User: My target is a HugZ family protein: MENTVAKTDTGDDFSSVQSQLAGLLSSRQSLVFSTCDAQGLSELGVAPFVYDEGDFAVLLSNLAPHTQHLLHSPHIQVMLLEDEAETRQPYARVRMSVSCAAQRLARSEARSDAVFELMQARFGSIVPLLRDLDDFHVFILTPKYGRFIAGFGKAYRLEGVSVVEHLRG
My starting antibody Fv is: VH: QVQLQESGPGLVKPSQTLSLTCTVSAYSNSILDSWNWIRQHPGKGLEWIGYILQRGKTSYNPSLKSRVTISRDTSKNQFSLKLSSVTAADTAVYYCARFTPQLYFSSWGQGTTLTVSS VL: DIQMTQSPSSLSASVGDRVTITCRASQNINYFVAWYQQKPGKVPKPLIYSASNLQSGVPSRFSGSGSGTDFTLTISSLQPEDVATYFCHQTYSLPFTFGAGTKLELK

Computed backbone of the complex, before any changes:
Amino acid sequence: MENTVAKTDTGDDFSSVQSQLAGLLSSRQSLVFSTCDAQGLSELGVAPFVYDEGDFAVLLSNLAPHTQHLLHSPHIQVMLLEDEAETRQPYARVRMSVSCAAQRLARSEARSDAVFELMQARFGSIVPLLRDLDDFHVFILTPKYGRFIAGFGKAYRLEGVSVVEHLRG
Amino acid sequence: QVQLQESGPGLVKPSQTLSLTCTVSAYSNSILDSWNWIRQHPGKGLEWIGYILQRGKTSYNPSLKSRVTISRDTSKNQFSLKLSSVTAADTAVYYCARFTPQLYFSSWGQGTTLTVSS
Amino acid sequence: DIQMTQSPSSLSASVGDRVTITCRASQNINYFVAWYQQKPGKVPKPLIYSASNLQSGVPSRFSGSGSGTDFTLTISSLQPEDVATYFCHQTYSLPFTFGAGTKLELK
């Protein structure tokens, strides 16, 4: 629907690479994420997710230290990668890394209900169990900038999850 | 290895409250496990009654919700079922069972038979 | 509530036969089905979770398949110790619901 973009890249055709990225998005059930504390030390985590309206959505407990950091510093790095079993050459493993803005949804928001429904369709009865734990909340992770590696010598810059530039060195 | 053992009366009169206790050995501290009561009527299939989570939240089968209470005594590694206003229709074998994040009942107690009879 | 319709209700088969038991959900439940074996006088034992994942220690002659609404438990070559009642269980949502069971006997 949205046809309006900056006039910076009218000659390149990234449709094939964009399709590869879309395939990675649709085939992965969990993401790796990184947050930083106030001292700049990184924390890694793994979370099941759904991709909804251009955002990643995850369930995180308010009791987790990395969740508390997101409430004060709403930046999170997200990675999706292909399985090792599917990888012919580890140095060329297909993967996406994006910097995202994080936003917690209140449980009363309609989008929170919609995300719980999407999560349940994908992950089953574990989702109502997590909802019953009372402190799990939906976090919306909005992609801003990133990279997509589609193979050796095939690195691309992302705006959101859109391929916008081949990175040739 | 998690083991579960039911205990309680074998016979209860109509209109009384059934009270069963499940003792859990080698207790798991996973907050994603649920601790369940399931019953099996004579010659019939299985009916889920409800569960209690590690942190105390409960969920009940809507068909039984008005008569069911599941509670937990964390100091004794036990959880309990109370079913009020029993009738002959409540005659069944009652199991306690652990449900895991892999989405199945991984461990079951041996079952205890409850007969509702005057 | 999601109804699980299991068929057949009973069957007789000979040692070595391929046995197929089916379960149909009243709505799409993705792959969220577990299967249990209950031998006479014993408690249910898990066989399969998430439609097709075989539990550790369960003989490889057991397999599960299906997604959406239709699910199948298969015993590729029936053994005498497989005489039991088999139940499917939807693990998609609460309340948990089970099929009515399939009683498997030897001829």
How does it sit?

Expert: Every structure and outcome here is computed, not measured. Numbering is sequential along each chain; binder residues are marked VH or VL, and the rest are the target's.

VL F32 and VL Y92 cover Q120 through G124, while the backbones of VL T91 and VL Y92 hydrogen-bond to S125. VH L32, VH L53 and VH L103 meet a hydrophobic patch of I126, L129 and L130. The second VH loop also reaches acidic D132, D134 and D135. This design is our initial reference.

User: What does VH F99→Y do? The phenylalanine only grazes S125.

Expert: It scores above the start and becomes the reference. The added hydroxyl hydrogen-bonds to S125, which probably explains the gain. VH Y51 also gains contact with L129, and VL L94 with P128, though VL Y92 loses a backbone bond to Q120.

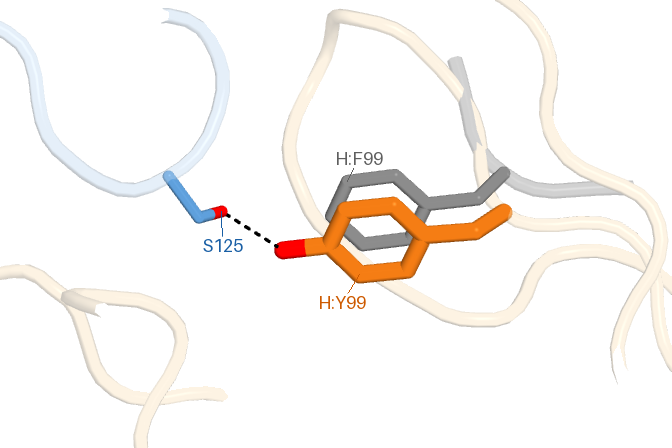
VH F99→Y beside S125, with the old side chain gray, the new one orange and the target blue. These views use one predicted model apiece and draw its polar contacts as dashes; only those that persist from model to model count as bonds in the text.

User: And VH S34→A/S59→R/L103→G? The serines brush L129 and D132 respectively, and the leucine rests on I126.

Expert: This step comes out behind in the prediction and is dropped. VH R59 forms a salt bridge with D132, but VH G103 loses I126 and VL L94 leaves P128. Lost hydrophobic packing may outweigh the new charge pair.

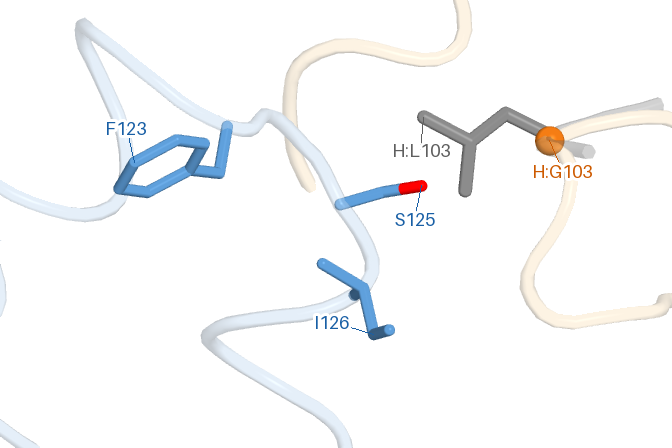
VH L103→G near F123, S125 and I126.

User: What about VH S59→R with VL Y92→F/S93→A? VH S59 skims D132, VL Y92 lies against Q120 and A121, and VL S93 grazes Q120 and S125.

Expert: The combination is expected to help and becomes the reference. VH R59 pairs with D132, while VL F92 keeps the ring's packing and regains the backbone bond to Q120. VL A93 stays marginal. VH Y99 gains L129, and VL L94 loses P128. The salt bridge plausibly contributes, but no mutation is isolated.

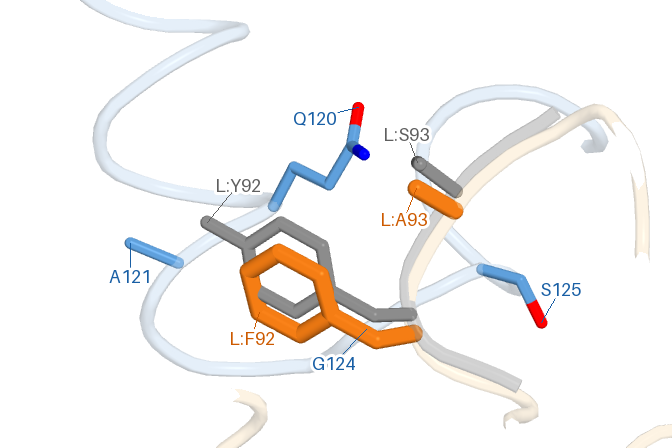
VL Y92→F/S93→A beside Q120, A121, G124 and S125.

User: VL N53 has no lasting target contact. What happens with VL N53→T?

Expert: It scores about level, so the reference stays. Threonine does not engage the target either, which probably explains this, although VH I31 loses a contact with L133.

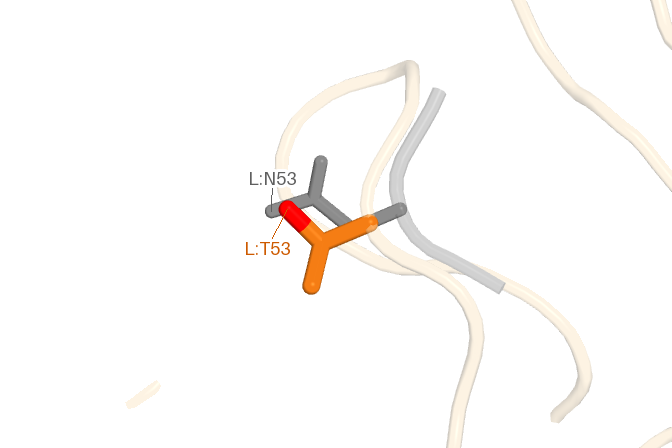
VL N53→T, with no target residue close enough to draw.

User: How about VH L53→M/Y99→R? The leucine now rests on D132; the tyrosine bonds to S125 and touches L129.

Expert: The pair scores far below the reference and is discarded. The binder cannot be placed reliably, so new contacts are unknown. Putting a charge beside hydrophobic L129 may be costly, but methionine could share the blame.

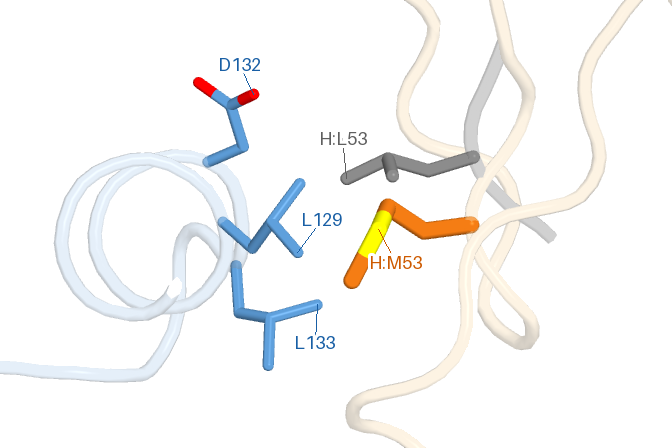
VH L53→M near L129, D132 and L133.

User: And VH R55→M/R59→E? These arginines form salt bridges with D135 and D132 respectively.

Expert: This is expected to hurt greatly, so both arginines stay. No dependable binding arrangement emerges. Removing positive charges and adding a negative one probably suits this acidic stretch poorly.

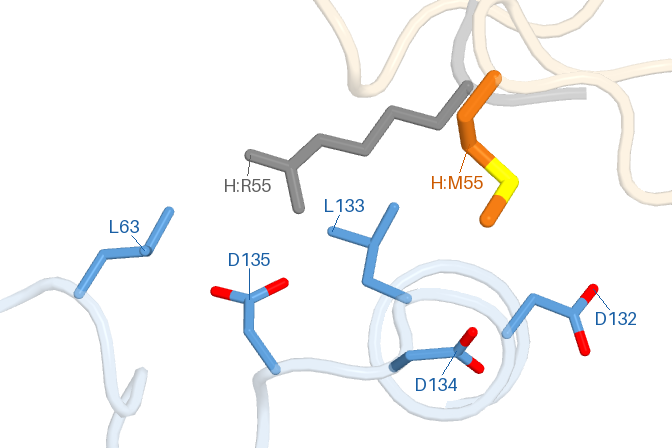
VH R55→M near L63 and D132 through D135.

User: What does VH L53→F do alone, replacing the leucine against D132?

Expert: It scores below the reference and is not kept. The ring touches L129, D132 and L133. Meanwhile VH Q54 gains L133, VH I31 loses it, and VH R55 switches from D135 to D134. The extra bulk may disturb its neighbours: broader contact need not mean a better fit.

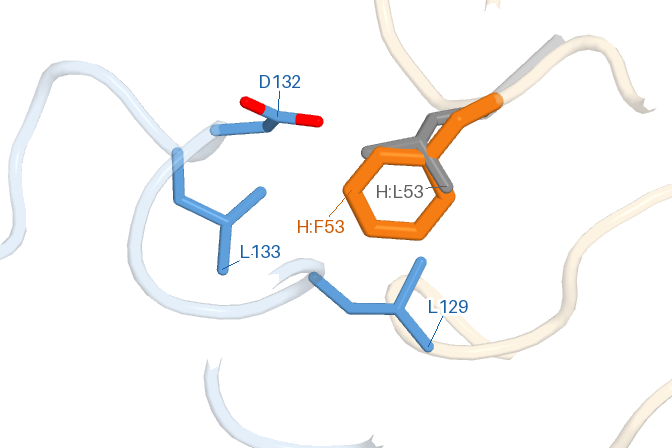
VH L53→F beside L129, D132 and L133.

User: What about VH Y51→L/R55→F? The tyrosine touches L129 and hydrogen-bonds to D132; the arginine pairs with D135.

Expert: The prediction is essentially unchanged, and the reference stands. VH L51 still meets L129, while VH F55 only brushes L133. Both polar links disappear, as does the contact between VH I31 and L133. Those links seem dispensable, unless the mutations offset each other.

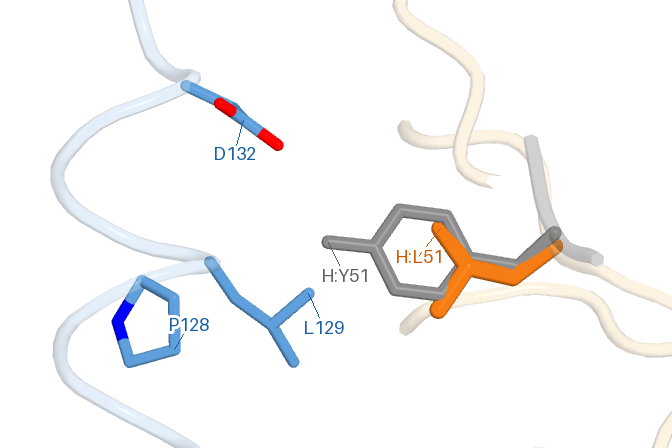
VH Y51→L near P128, L129 and D132.

User: VL F92 lies against Q120 and A121, with backbone bonds to Q120 and S125. How does VL F92→E fare?

Expert: It falls far behind in the prediction and is rejected. Glutamate keeps the backbone bonds but loses the packing. That suggests the ring itself matters, and a charge may add a penalty here.

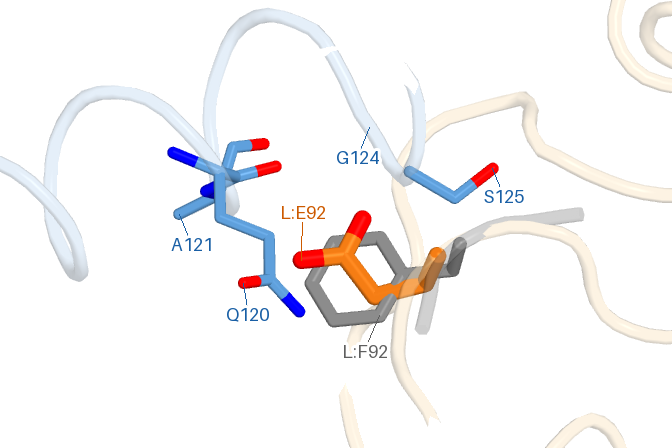
VL F92→E beside Q120, A121, G124 and S125.

User: And VH Y51→S/L103→S with VL T91→M? The tyrosine meets L129 and D132, the leucine covers I126, and the threonine's backbone bonds to S125.

Expert: Together they score far below the reference, which stays. The binder's position is too uncertain to read contacts. The serines probably strip away hydrophobic packing, and methionine may crowd S125.

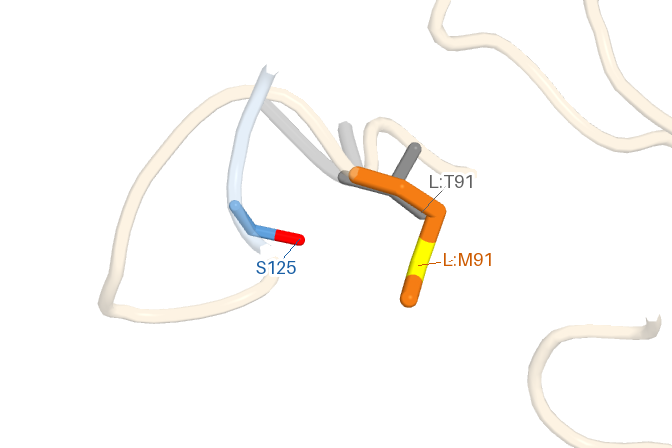
VL T91→M beside S125.

User: Suppose VH Y51→V accompanies VL F92→E, replacing the ring on L129 and D132 and the ring on Q120 and A121?

Expert: That is expected to hurt badly, and neither is kept. There is no trustworthy placement. The glutamate is already very costly alone, so this says little about valine.

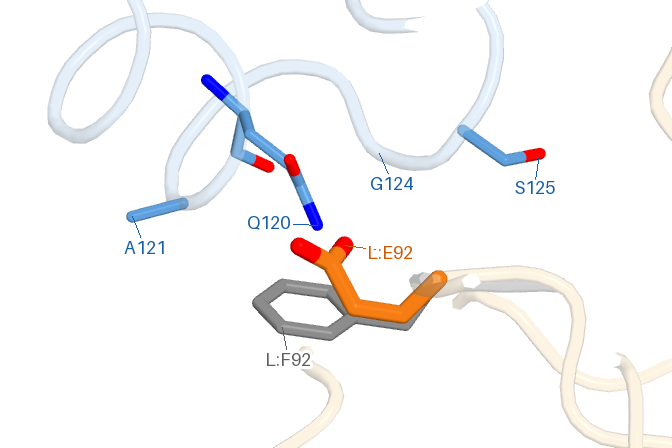
VL F92→E, laid onto the earlier design's pose, near Q120, A121, G124 and S125.

User: What of VH L32→P with VL F32→R? The leucine contacts I126, L130 and L133; the phenylalanine covers R122, F123 and G124.

Expert: This step comes out far behind in the prediction and is dropped. How it would sit is unresolved. Proline may distort the VH loop, and arginine may be repelled by R122, but their effects cannot be separated.

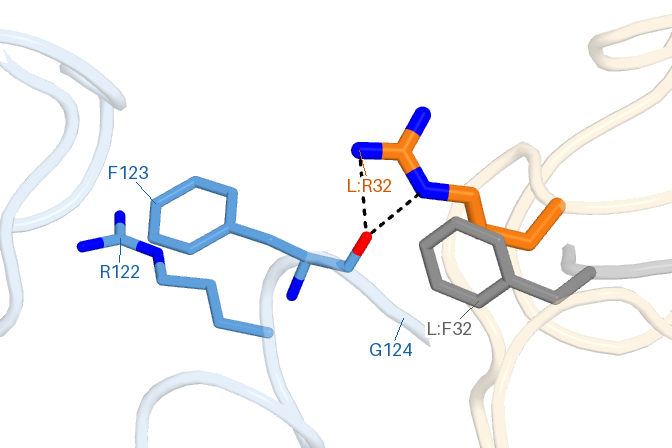
VL F32→R near R122, F123 and G124.

User: And VL N30→Y/F92→S/A93→T? The asparagine grazes A121 and R122, the phenylalanine rests on Q120 and A121, and the alanine skims Q120 and S125.

Expert: The variant scores far below the reference and is set aside. It yields no reliable view of the interface. Losing the VL F92 ring is a plausible cause, though either larger replacement could contribute.

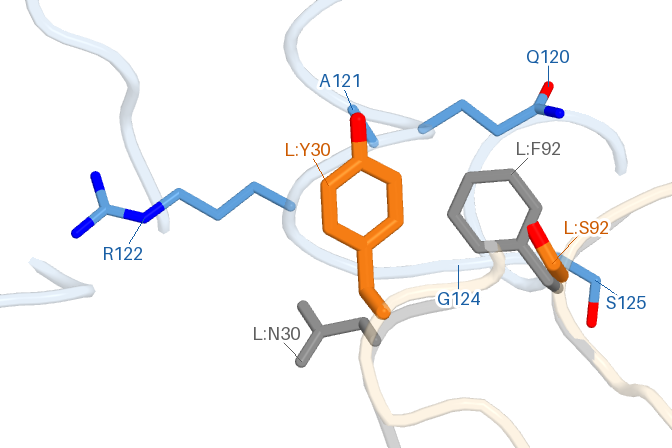
VL N30→Y/F92→S near Q120, A121, R122, G124 and S125.

User: What if VL F92→N alone replaces that ring on Q120 and A121?

Expert: It is expected to hurt, though less than glutamate, so phenylalanine stays. The backbone bond to S125 survives, but the packing and the Q120 bond go. VL N30 gains a bond to the R122 backbone and VL L94 meets P128, apparently without compensating. Even an uncharged polar residue seems a poor substitute.

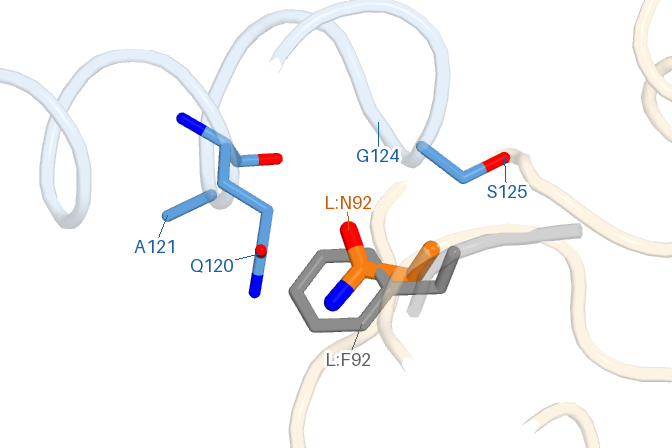
VL F92→N beside Q120, A121, G124 and S125.

User: How about VH S34→A with VL Y31→K? The serine lightly touches L129, and the tyrosine Q29.

Expert: The pair comes out ahead in the prediction and becomes the reference. VH A34 still only brushes L129, and VL K31 has no persistent target contact. The contacts do not explain the gain, and neither mutation can be credited alone.

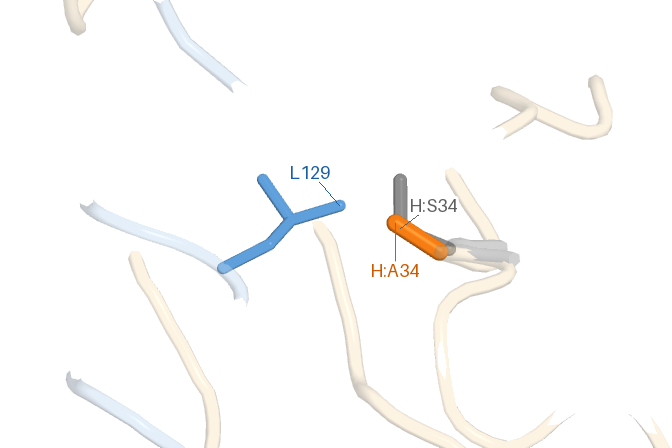
VH S34→A beside L129.

User: Which design is best overall?

Expert: The one carrying VH S34→A/S59→R/F99→Y and VL Y31→K/Y92→F/S93→A. It scores far above the start, with moderate confidence in its predicted interface.

Its sequence is: VH: QVQLQESGPGLVKPSQTLSLTCTVSAYSNSILDAWNWIRQHPGKGLEWIGYILQRGKTRYNPSLKSRVTISRDTSKNQFSLKLSSVTAADTAVYYCARYTPQLYFSSWGQGTTLTVSS VL: DIQMTQSPSSLSASVGDRVTITCRASQNINKFVAWYQQKPGKVPKPLIYSASNLQSGVPSRFSGSGSGTDFTLTISSLQPEDVATYFCHQTFALPFTFGAGTKLELK

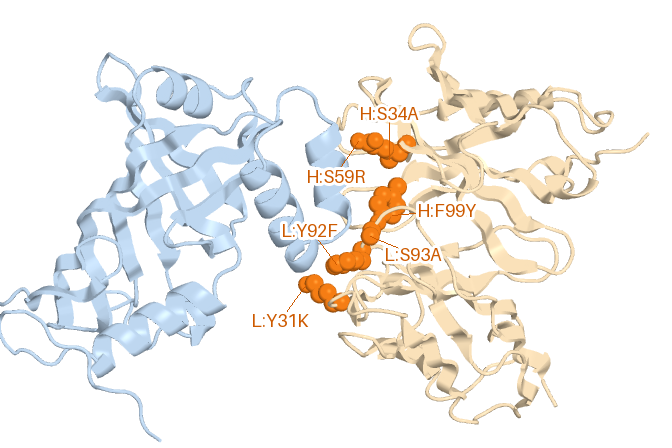
The final complex, with the target pale blue, the binder pale orange and side chains changed from the start as orange spheres.

User: What does this target want from a binder?

Expert: The predictions favor an aromatic ring at VL 92 against Q120 and A121, and hydrogen bonds to S125 from tyrosine at VH 99 and the backbones of VL 91 and VL 92.

Combined mutations suggest, less directly, keeping VL F32 over R122 through G124, leucines at VH 32 and VH 103 on the hydrophobic patch, and arginine at VH 59 facing D132. A sizeable side chain at VH 51 against L129 may matter more than its hydrogen bond, and the VH R55 salt bridge appears optional.

The predictions disfavor glutamate or asparagine at VL 92, and phenylalanine in place of VH L53. More tentatively, they argue against shrinking VH L103, placing an acid opposite D132, or putting arginine at VH 99 or VL 32.